Client: The target is a START-like domain-containing protein from Flammeovirgaceae: MPKYKYRQEFEVNASVKMLYPYFSTAKGLSEWIADEVRSTDQKDHFVFVWNGEERPARMVIKRKENHLKYAFAPTREGEDEEPSYVEFLMDFNEMTQTTFVKVIDYSDMDDEEELNDLWGQFFEELRTLVGA

The starting minibinder is: GISRRKRLLRIYMITNKAKLAIREAAAAGADGPALERIVRSALEELVREFDISPEELDRLARKLREIAREALQ

Predicted complex (target, then binder):
Amino acid sequence: MPKYKYRQEFEVNASVKMLYPYFSTAKGLSEWIADEVRSTDQKDHFVFVWNGEERPARMVIKRKENHLKYAFAPTREGEDEEPSYVEFLMDFNEMTQTTFVKVIDYSDMDDEEELNDLWGQFFEELRTLVGA
Amino acid sequence: GISRRKRLLRIYMITNKAKLAIREAAAAGADGPALERIVRSALEELVREFDISPEELDRLARKLREIAREALQ
Repeated sequence: MPKYKYRQEFEVNASVKMLYPYFSTAKGLSEWIADEVRSTDQKDHFVFVWNGEERPARMVIKRKENHLKYAFAPTREGEDEEPSYVEFLMDFNEMTQTTFVKVIDYSDMDDEEELNDLWGQFFEELRTLVGA
Repeated sequence: GISRRKRLLRIYMITNKAKLAIREAAAAGADGPALERIVRSALEELVREFDISPEELDRLARKLREIAREALQ
């Protein structure tokens, strides 16, 4: 079954510096994107927990304090050739004093309306956490 | 209380797990009644776990049944 590459951009009234720990640390991610995120003994290895289900992931991109990508361990045969992943790129706009966060979500979820609902709610919670 | 984000995520995890199960069962040769049992199981789980409106449940049911019809073609 083919995966769907969801792409969306969200505006947050906060600096990249303020936002970065929410995207780059287990603690920060735990506050808005998952029920829990645990770090492991391996620096770039994480476990995301959604609805009691554990999803091991590896941080495969961490660049320029504004770019992160997490690739998830396979959940079915053959998936390791096309891993699910989530990727974030943050761009601060000096004129508006807001950050635009690009999201790429590559997964078995293929309904754009559902993904807009989910990511919209994720970002509403993030805005509350950062006071924006 | 459970946040709107957590509720929404849990609902969509249940329905998307059902969509995958429907597609996999159809690929393995399951018939219409077998696929409908998968749909009904997911809808029963939603009703047990959430105070879900009849309108929302109906929309989710229609989505799942559409996936089942497509998988049989």

Where do they meet?

Consultant: Mostly along the binder's first helix. It covers the target's hydrophobic Trp32, Trp50, Leu118 and Phe122, which are bordered by acidic residues. All structures and binding effects here are inferred by computation, not observed.

Client: The first step is L8T/Y12N/R23Y. Binder Leu8 and Tyr12 touch target Asp117 and Leu118, Tyr12 also meets Glu114, and Arg23 pairs with Asp110. Is the change neutral?

Consultant: No, it's predicted to be very detrimental. No reliable pose emerges. Shrinking two nonpolar faces may be responsible, but the swaps can't be separated.

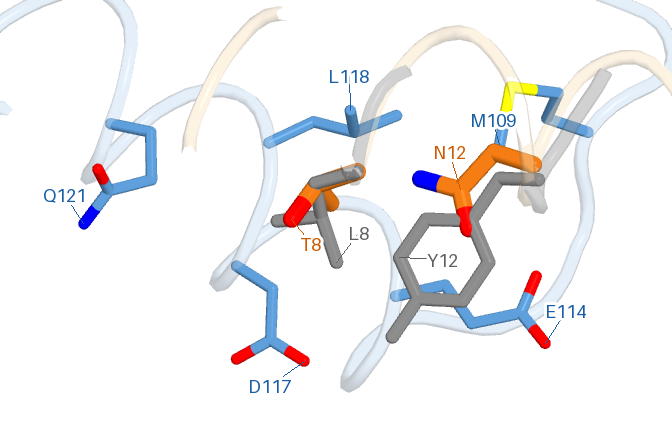
Y12N and L8T, overlaid on the earlier pose near target Glu114, Asp117 and Leu118, with old side chains gray, new ones orange and target residues blue. Each close-up shows one of several predicted models, with close polar atoms joined by dashes; the discussion ignores those that don't recur across predictions.

Client: What does L8R/K19A/R23Q do? Besides Leu8 and Arg23, it replaces Lys19, which forms a salt bridge with target Glu114.

Consultant: It greatly weakens predicted binding, leaving the binder's placement uncertain. Plausibly, charge fits poorly beside target Leu118, and the acidic border misses its partners.

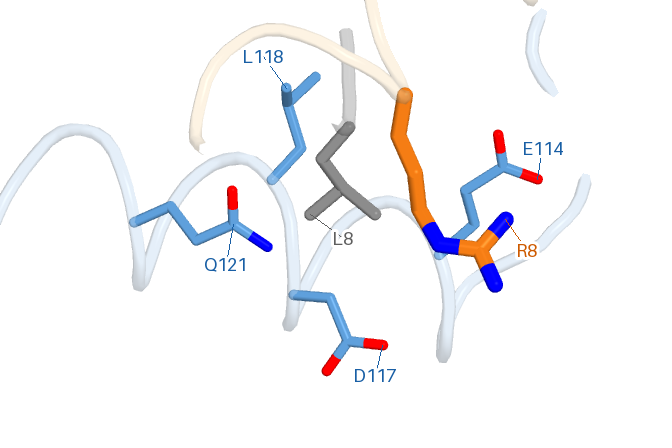
L8R near target Glu114, Asp117, Leu118 and Gln121.

Client: Does E49Q damage binding? Glu49, on the binder's second helix, has no lasting target contact.

Consultant: It doesn't; modelled binding improves, and this becomes the incumbent. Gln49 grazes target Asn51, and binder Met13 gains contact with Glu53, though Arg5 loses its salt bridge to target Glu125. Removing a negative charge probably eases repulsion from this acidic surface.

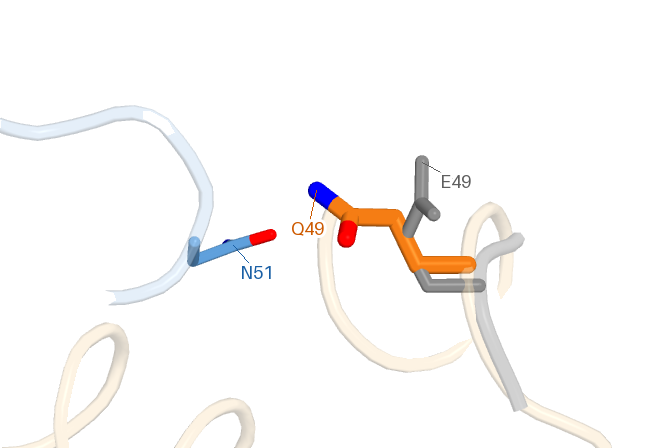
E49Q beside target Asn51.

Client: Binder Lys6 only brushes target Asp35. Is the effect of K6P positive, negative or null?

Consultant: Strongly negative, in the prediction. Pro6 makes no stable contact, binder Arg4 and Arg5 leave target Gln121, and Arg10 loses its bridge to Asp35. Proline lacks a backbone amide hydrogen and likely distorts the helix.

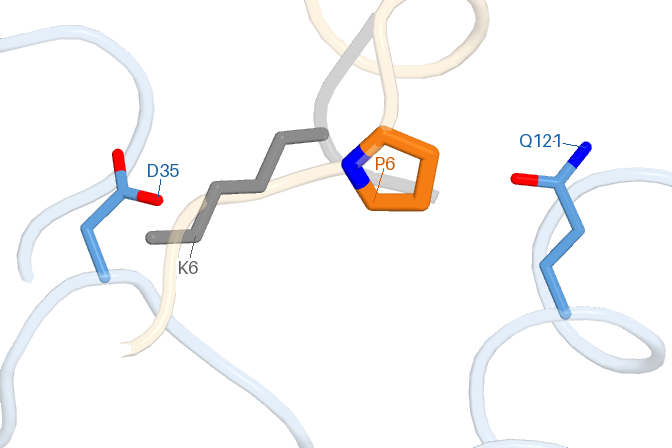
K6P with target Asp35 and Gln121.

Client: Binder Arg5 hydrogen-bonds to target Trp32's backbone and lies against Gln121, Phe122 and Glu125. Is R5H neutral?

Consultant: No, it's computed to be detrimental. His5 keeps the hydrogen bond and most neighbors but stops packing against Trp32, a small difference that doesn't clearly explain the result.

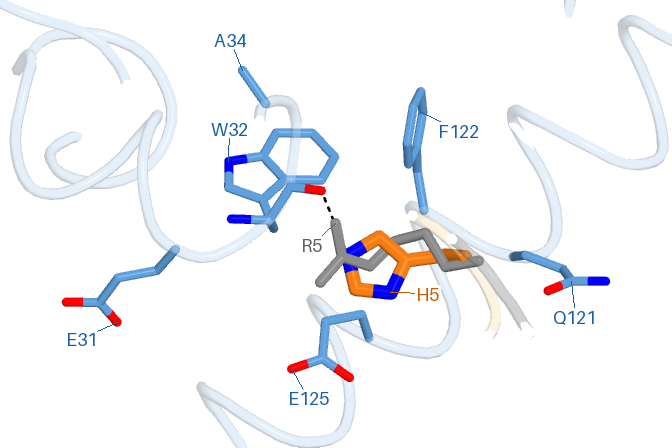
R5H among target Trp32, Gln121, Phe122 and Glu125.

Client: What does L8P do? In the incumbent, Leu8 rests on target Asp117.

Consultant: It sharply weakens expected binding. There's no dependable pose; proline probably disrupts the main binding helix while removing leucine's packing surface.

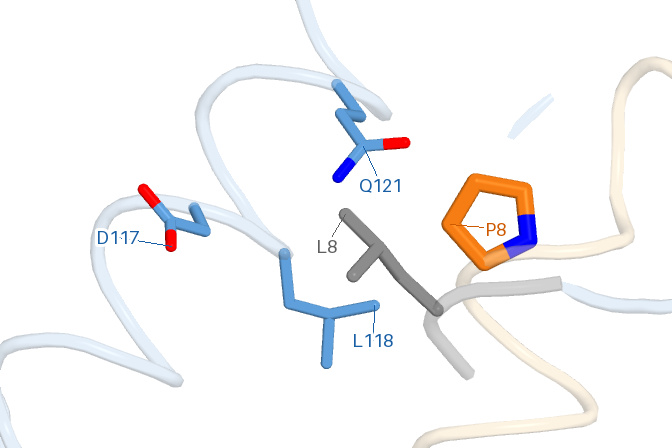
L8P near target Asp117, Leu118 and Gln121.

Client: Binder Arg10 bridges to target Asp35 and hydrogen-bonds to Asn51. Does R10L do damage?

Consultant: It does; predicted binding suffers. Leu10 still touches Asn51, but both polar bonds disappear, and binder Met13 leaves Glu53. Although Arg5 regains its bridge to target Glu125, this polar spot seems to prefer arginine.

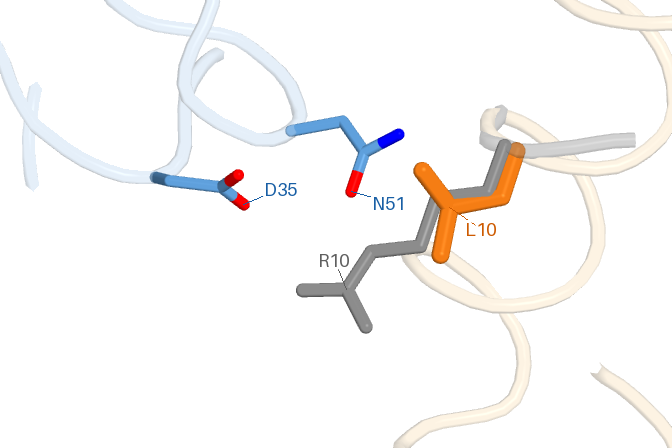
R10L beside target Asp35 and Asn51.

Client: Binder Met13 nestles against target Trp50, Asn51 and Glu53. Which way does M13Q move affinity?

Consultant: Far down, as modelled. Gln13 offers only a hydrogen bond to Asn51. A polar amide is presumably a poor substitute for methionine against tryptophan's ring.

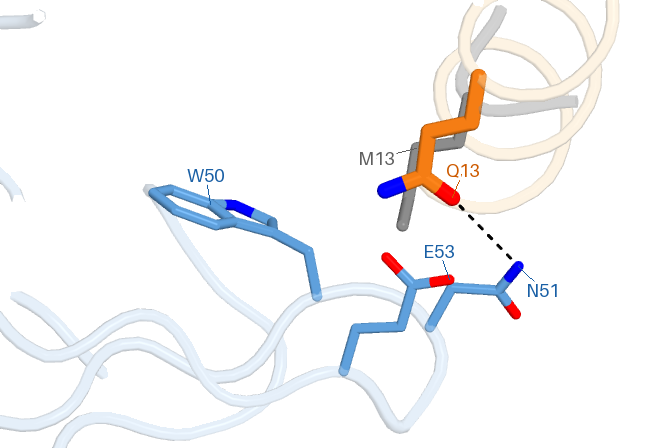
M13Q with target Trp50, Asn51 and Glu53.

Client: R5Q replaces the arginine lying between target Trp32 and the helix carrying Phe122. Is that swap neutral?

Consultant: No, the prediction is unfavorable. Like histidine, Gln5 keeps the backbone hydrogen bond without packing against Trp32. Binder Lys6 and Leu9 gain contacts, so the cause is unclear.

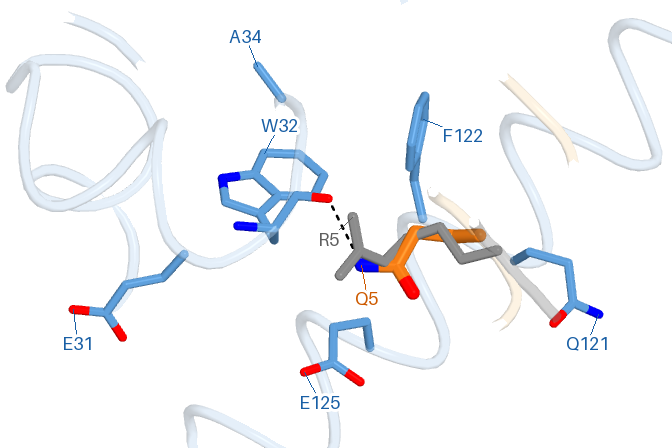
R5Q among target Trp32, Gln121, Phe122 and Glu125.

Client: What does R5A/Y12L/K19R do? Arg5 sits as before, Tyr12 touches target Glu114 and Leu118 and hydrogen-bonds to Asp117, and Lys19 pairs with Glu114.

Consultant: It strengthens predicted binding, and these swaps join E49Q in the incumbent. Ala5 fits against target Gln121 and Phe122, its backbone hydrogen-bonding to Gln121. Leu12 retains the packing on Glu114 and Leu118. Arg19 bridges to target Asp110 and bonds to Asp108's backbone. Binder Ser3 and Lys6 also gain hydrogen bonds, to target Glu125 and Ser30 respectively.

Alanine may let the helix settle closer while arginine anchors it to the acidic loop, but no single swap can take the credit.

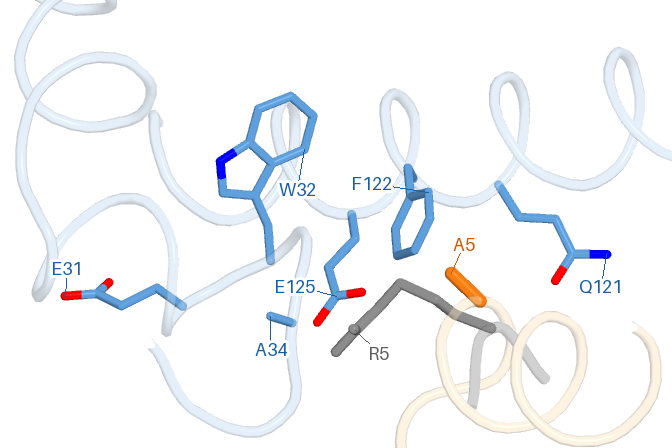
R5A among target Trp32, Gln121, Phe122 and Glu125.

Client: Does M13V/N16H/I67V harm binding? Met13 touches target Trp50 and Glu53, Asn16 hydrogen-bonds to target Asp108 and touches Met109, and Ile67, on the third helix, has no regular target partner.

Consultant: It does; computed binding suffers badly. Val13 only skims its neighbors, His16 packs without the hydrogen bond, and Val67 stays out of contact. Binder Arg19 also loses its bond to Asp108. The interface swaps are likelier culprits, though this step can't apportion blame.

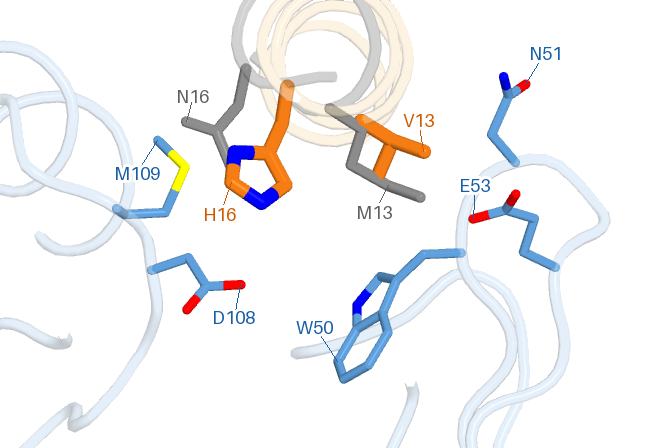
M13V and N16H with target Trp50, Glu53, Asp108 and Met109.

Client: And M13V alone, replacing the methionine on target Trp50: positive, negative or null?

Consultant: Heavily negative for predicted affinity, with no trustworthy pose. Valine is short, branched and less suited to helices. Together with M13Q, this suggests the position needs both reach and nonpolar character.

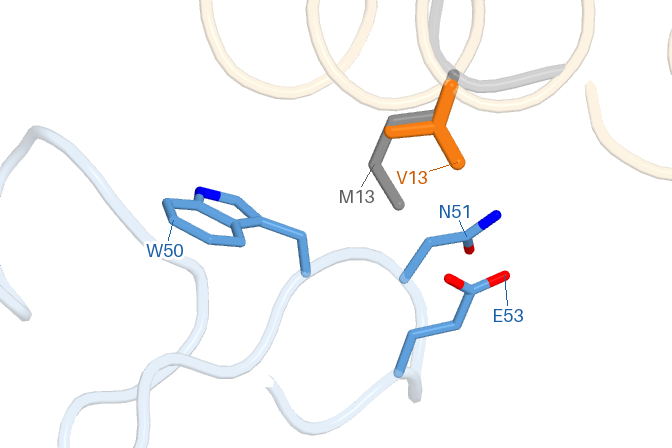
M13V overlaid on the earlier pose, near target Trp50, Asn51 and Glu53.

Client: Is N16H neutral by itself? It replaces the asparagine bonded to target Asp108.

Consultant: No, it's modelled as highly detrimental. His16 touches Asp108 and Met109 without that bond, and binder Arg19 loses its Asp108 bond and its packing against Asp110. The bulkier ring may unsettle the fit along this loop.

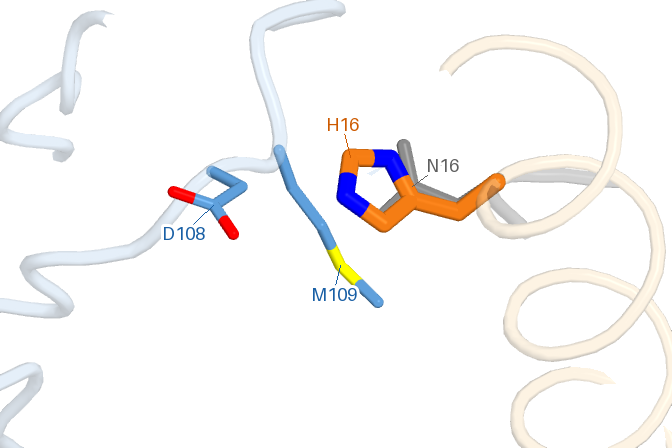
N16H beside target Asp108 and Met109.

Client: What does T15V do? Thr15 is on the binder's first helix but makes no persistent target contact.

Consultant: It greatly weakens computed binding. Val15 doesn't engage the target either, and binder Arg23 gains contact with target Met1. The contacts don't explain this loss.

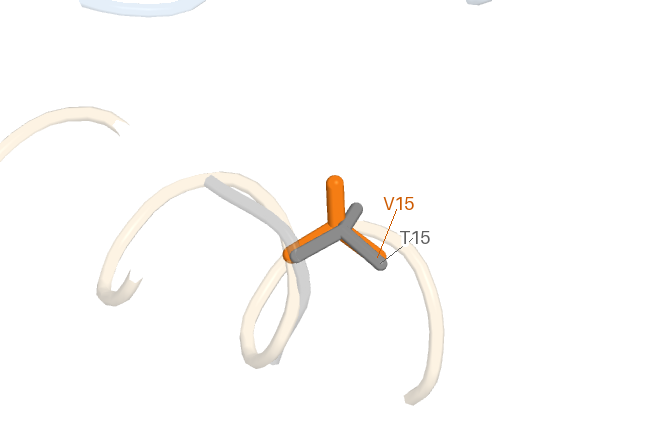
T15V, with no target residue near enough to draw.

Client: Arg4 begins that helix and lightly touches target Gln121. Does R4P damage binding?

Consultant: It does; expected binding suffers severely. Pro4 grazes Gln121 and Glu125, so contacts reveal little. A backbone effect is possible, although helix starts often tolerate proline.

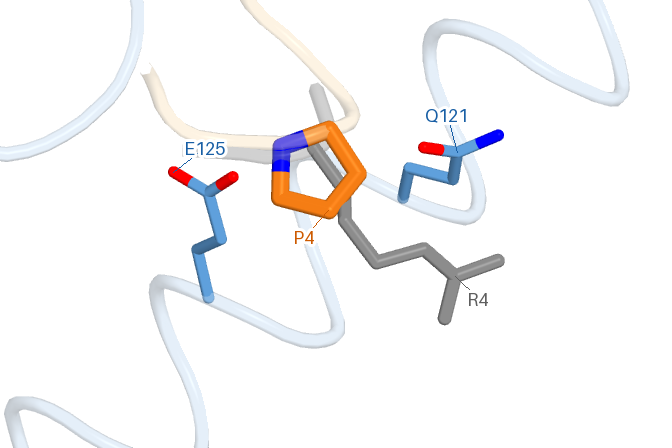
R4P near target Gln121 and Glu125.

Client: The incumbent's Leu8 lies against target Asp117 and Leu118. Is L8A positive, negative or null?

Consultant: Negative, by prediction. Ala8 hardly reaches Leu118 and Gln121, binder Leu12 comes off Leu118, and Ala5 loses its hydrogen bond. A new bridge from binder Arg59 to target Glu114 doesn't compensate. Leucine's bulk probably helps seat this stretch.

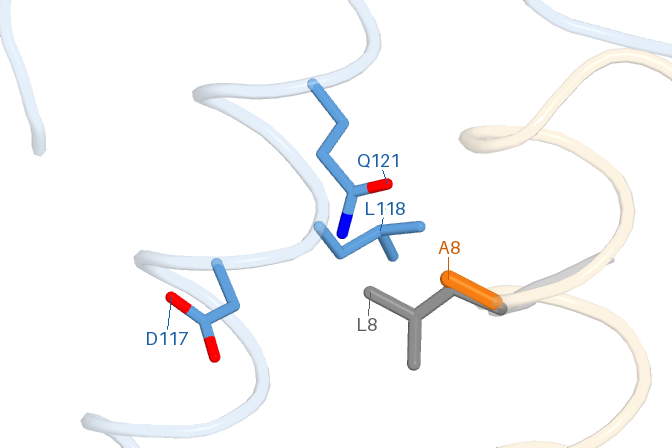
L8A near target Asp117, Leu118 and Gln121.

Client: Which design comes out best?

Consultant: The one carrying R5A/Y12L/K19R/E49Q, predicted to bind far better than the start: GISRAKRLLRILMITNKARLAIREAAAAGADGPALERIVRSALEELVRQFDISPEELDRLARKLREIAREALQ

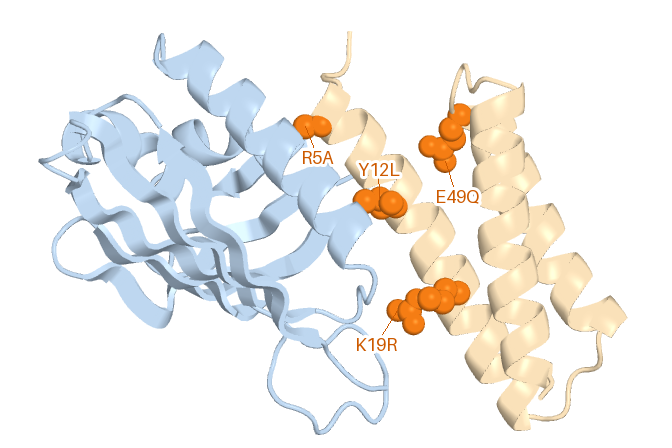
The final complex, with the target pale blue, the binder pale orange and the side chains changed by R5A/Y12L/K19R/E49Q as orange spheres.

Client: So what does this target want?

Consultant: The predictions favor an unbroken helix with a nonpolar face: binder Leu8, Leu9 and Leu12 around target Leu118, and the long Met13 against Trp50. Around that, they favor positive side chains meeting target acids, with Arg10 at Asp35, Lys17 at Glu53, Arg19 at Asp110, and Lys63 at Asp111 and Glu114. Binder position 16 suits a compact hydrogen-bond donor, and position 49 a neutral amide over an acid. Ala5, Leu12 and Arg19 are supported only as a set, and Leu9, Lys17 and Lys63 only by their contacts.

In the binder, the predictions disfavor proline at 4, 6 or 8, histidine or glutamine at 5, shrinking Leu8, leucine at 10, a short or polar residue at 13, and histidine at 16. They also favor keeping Thr15, even though it has no steady partner on the target.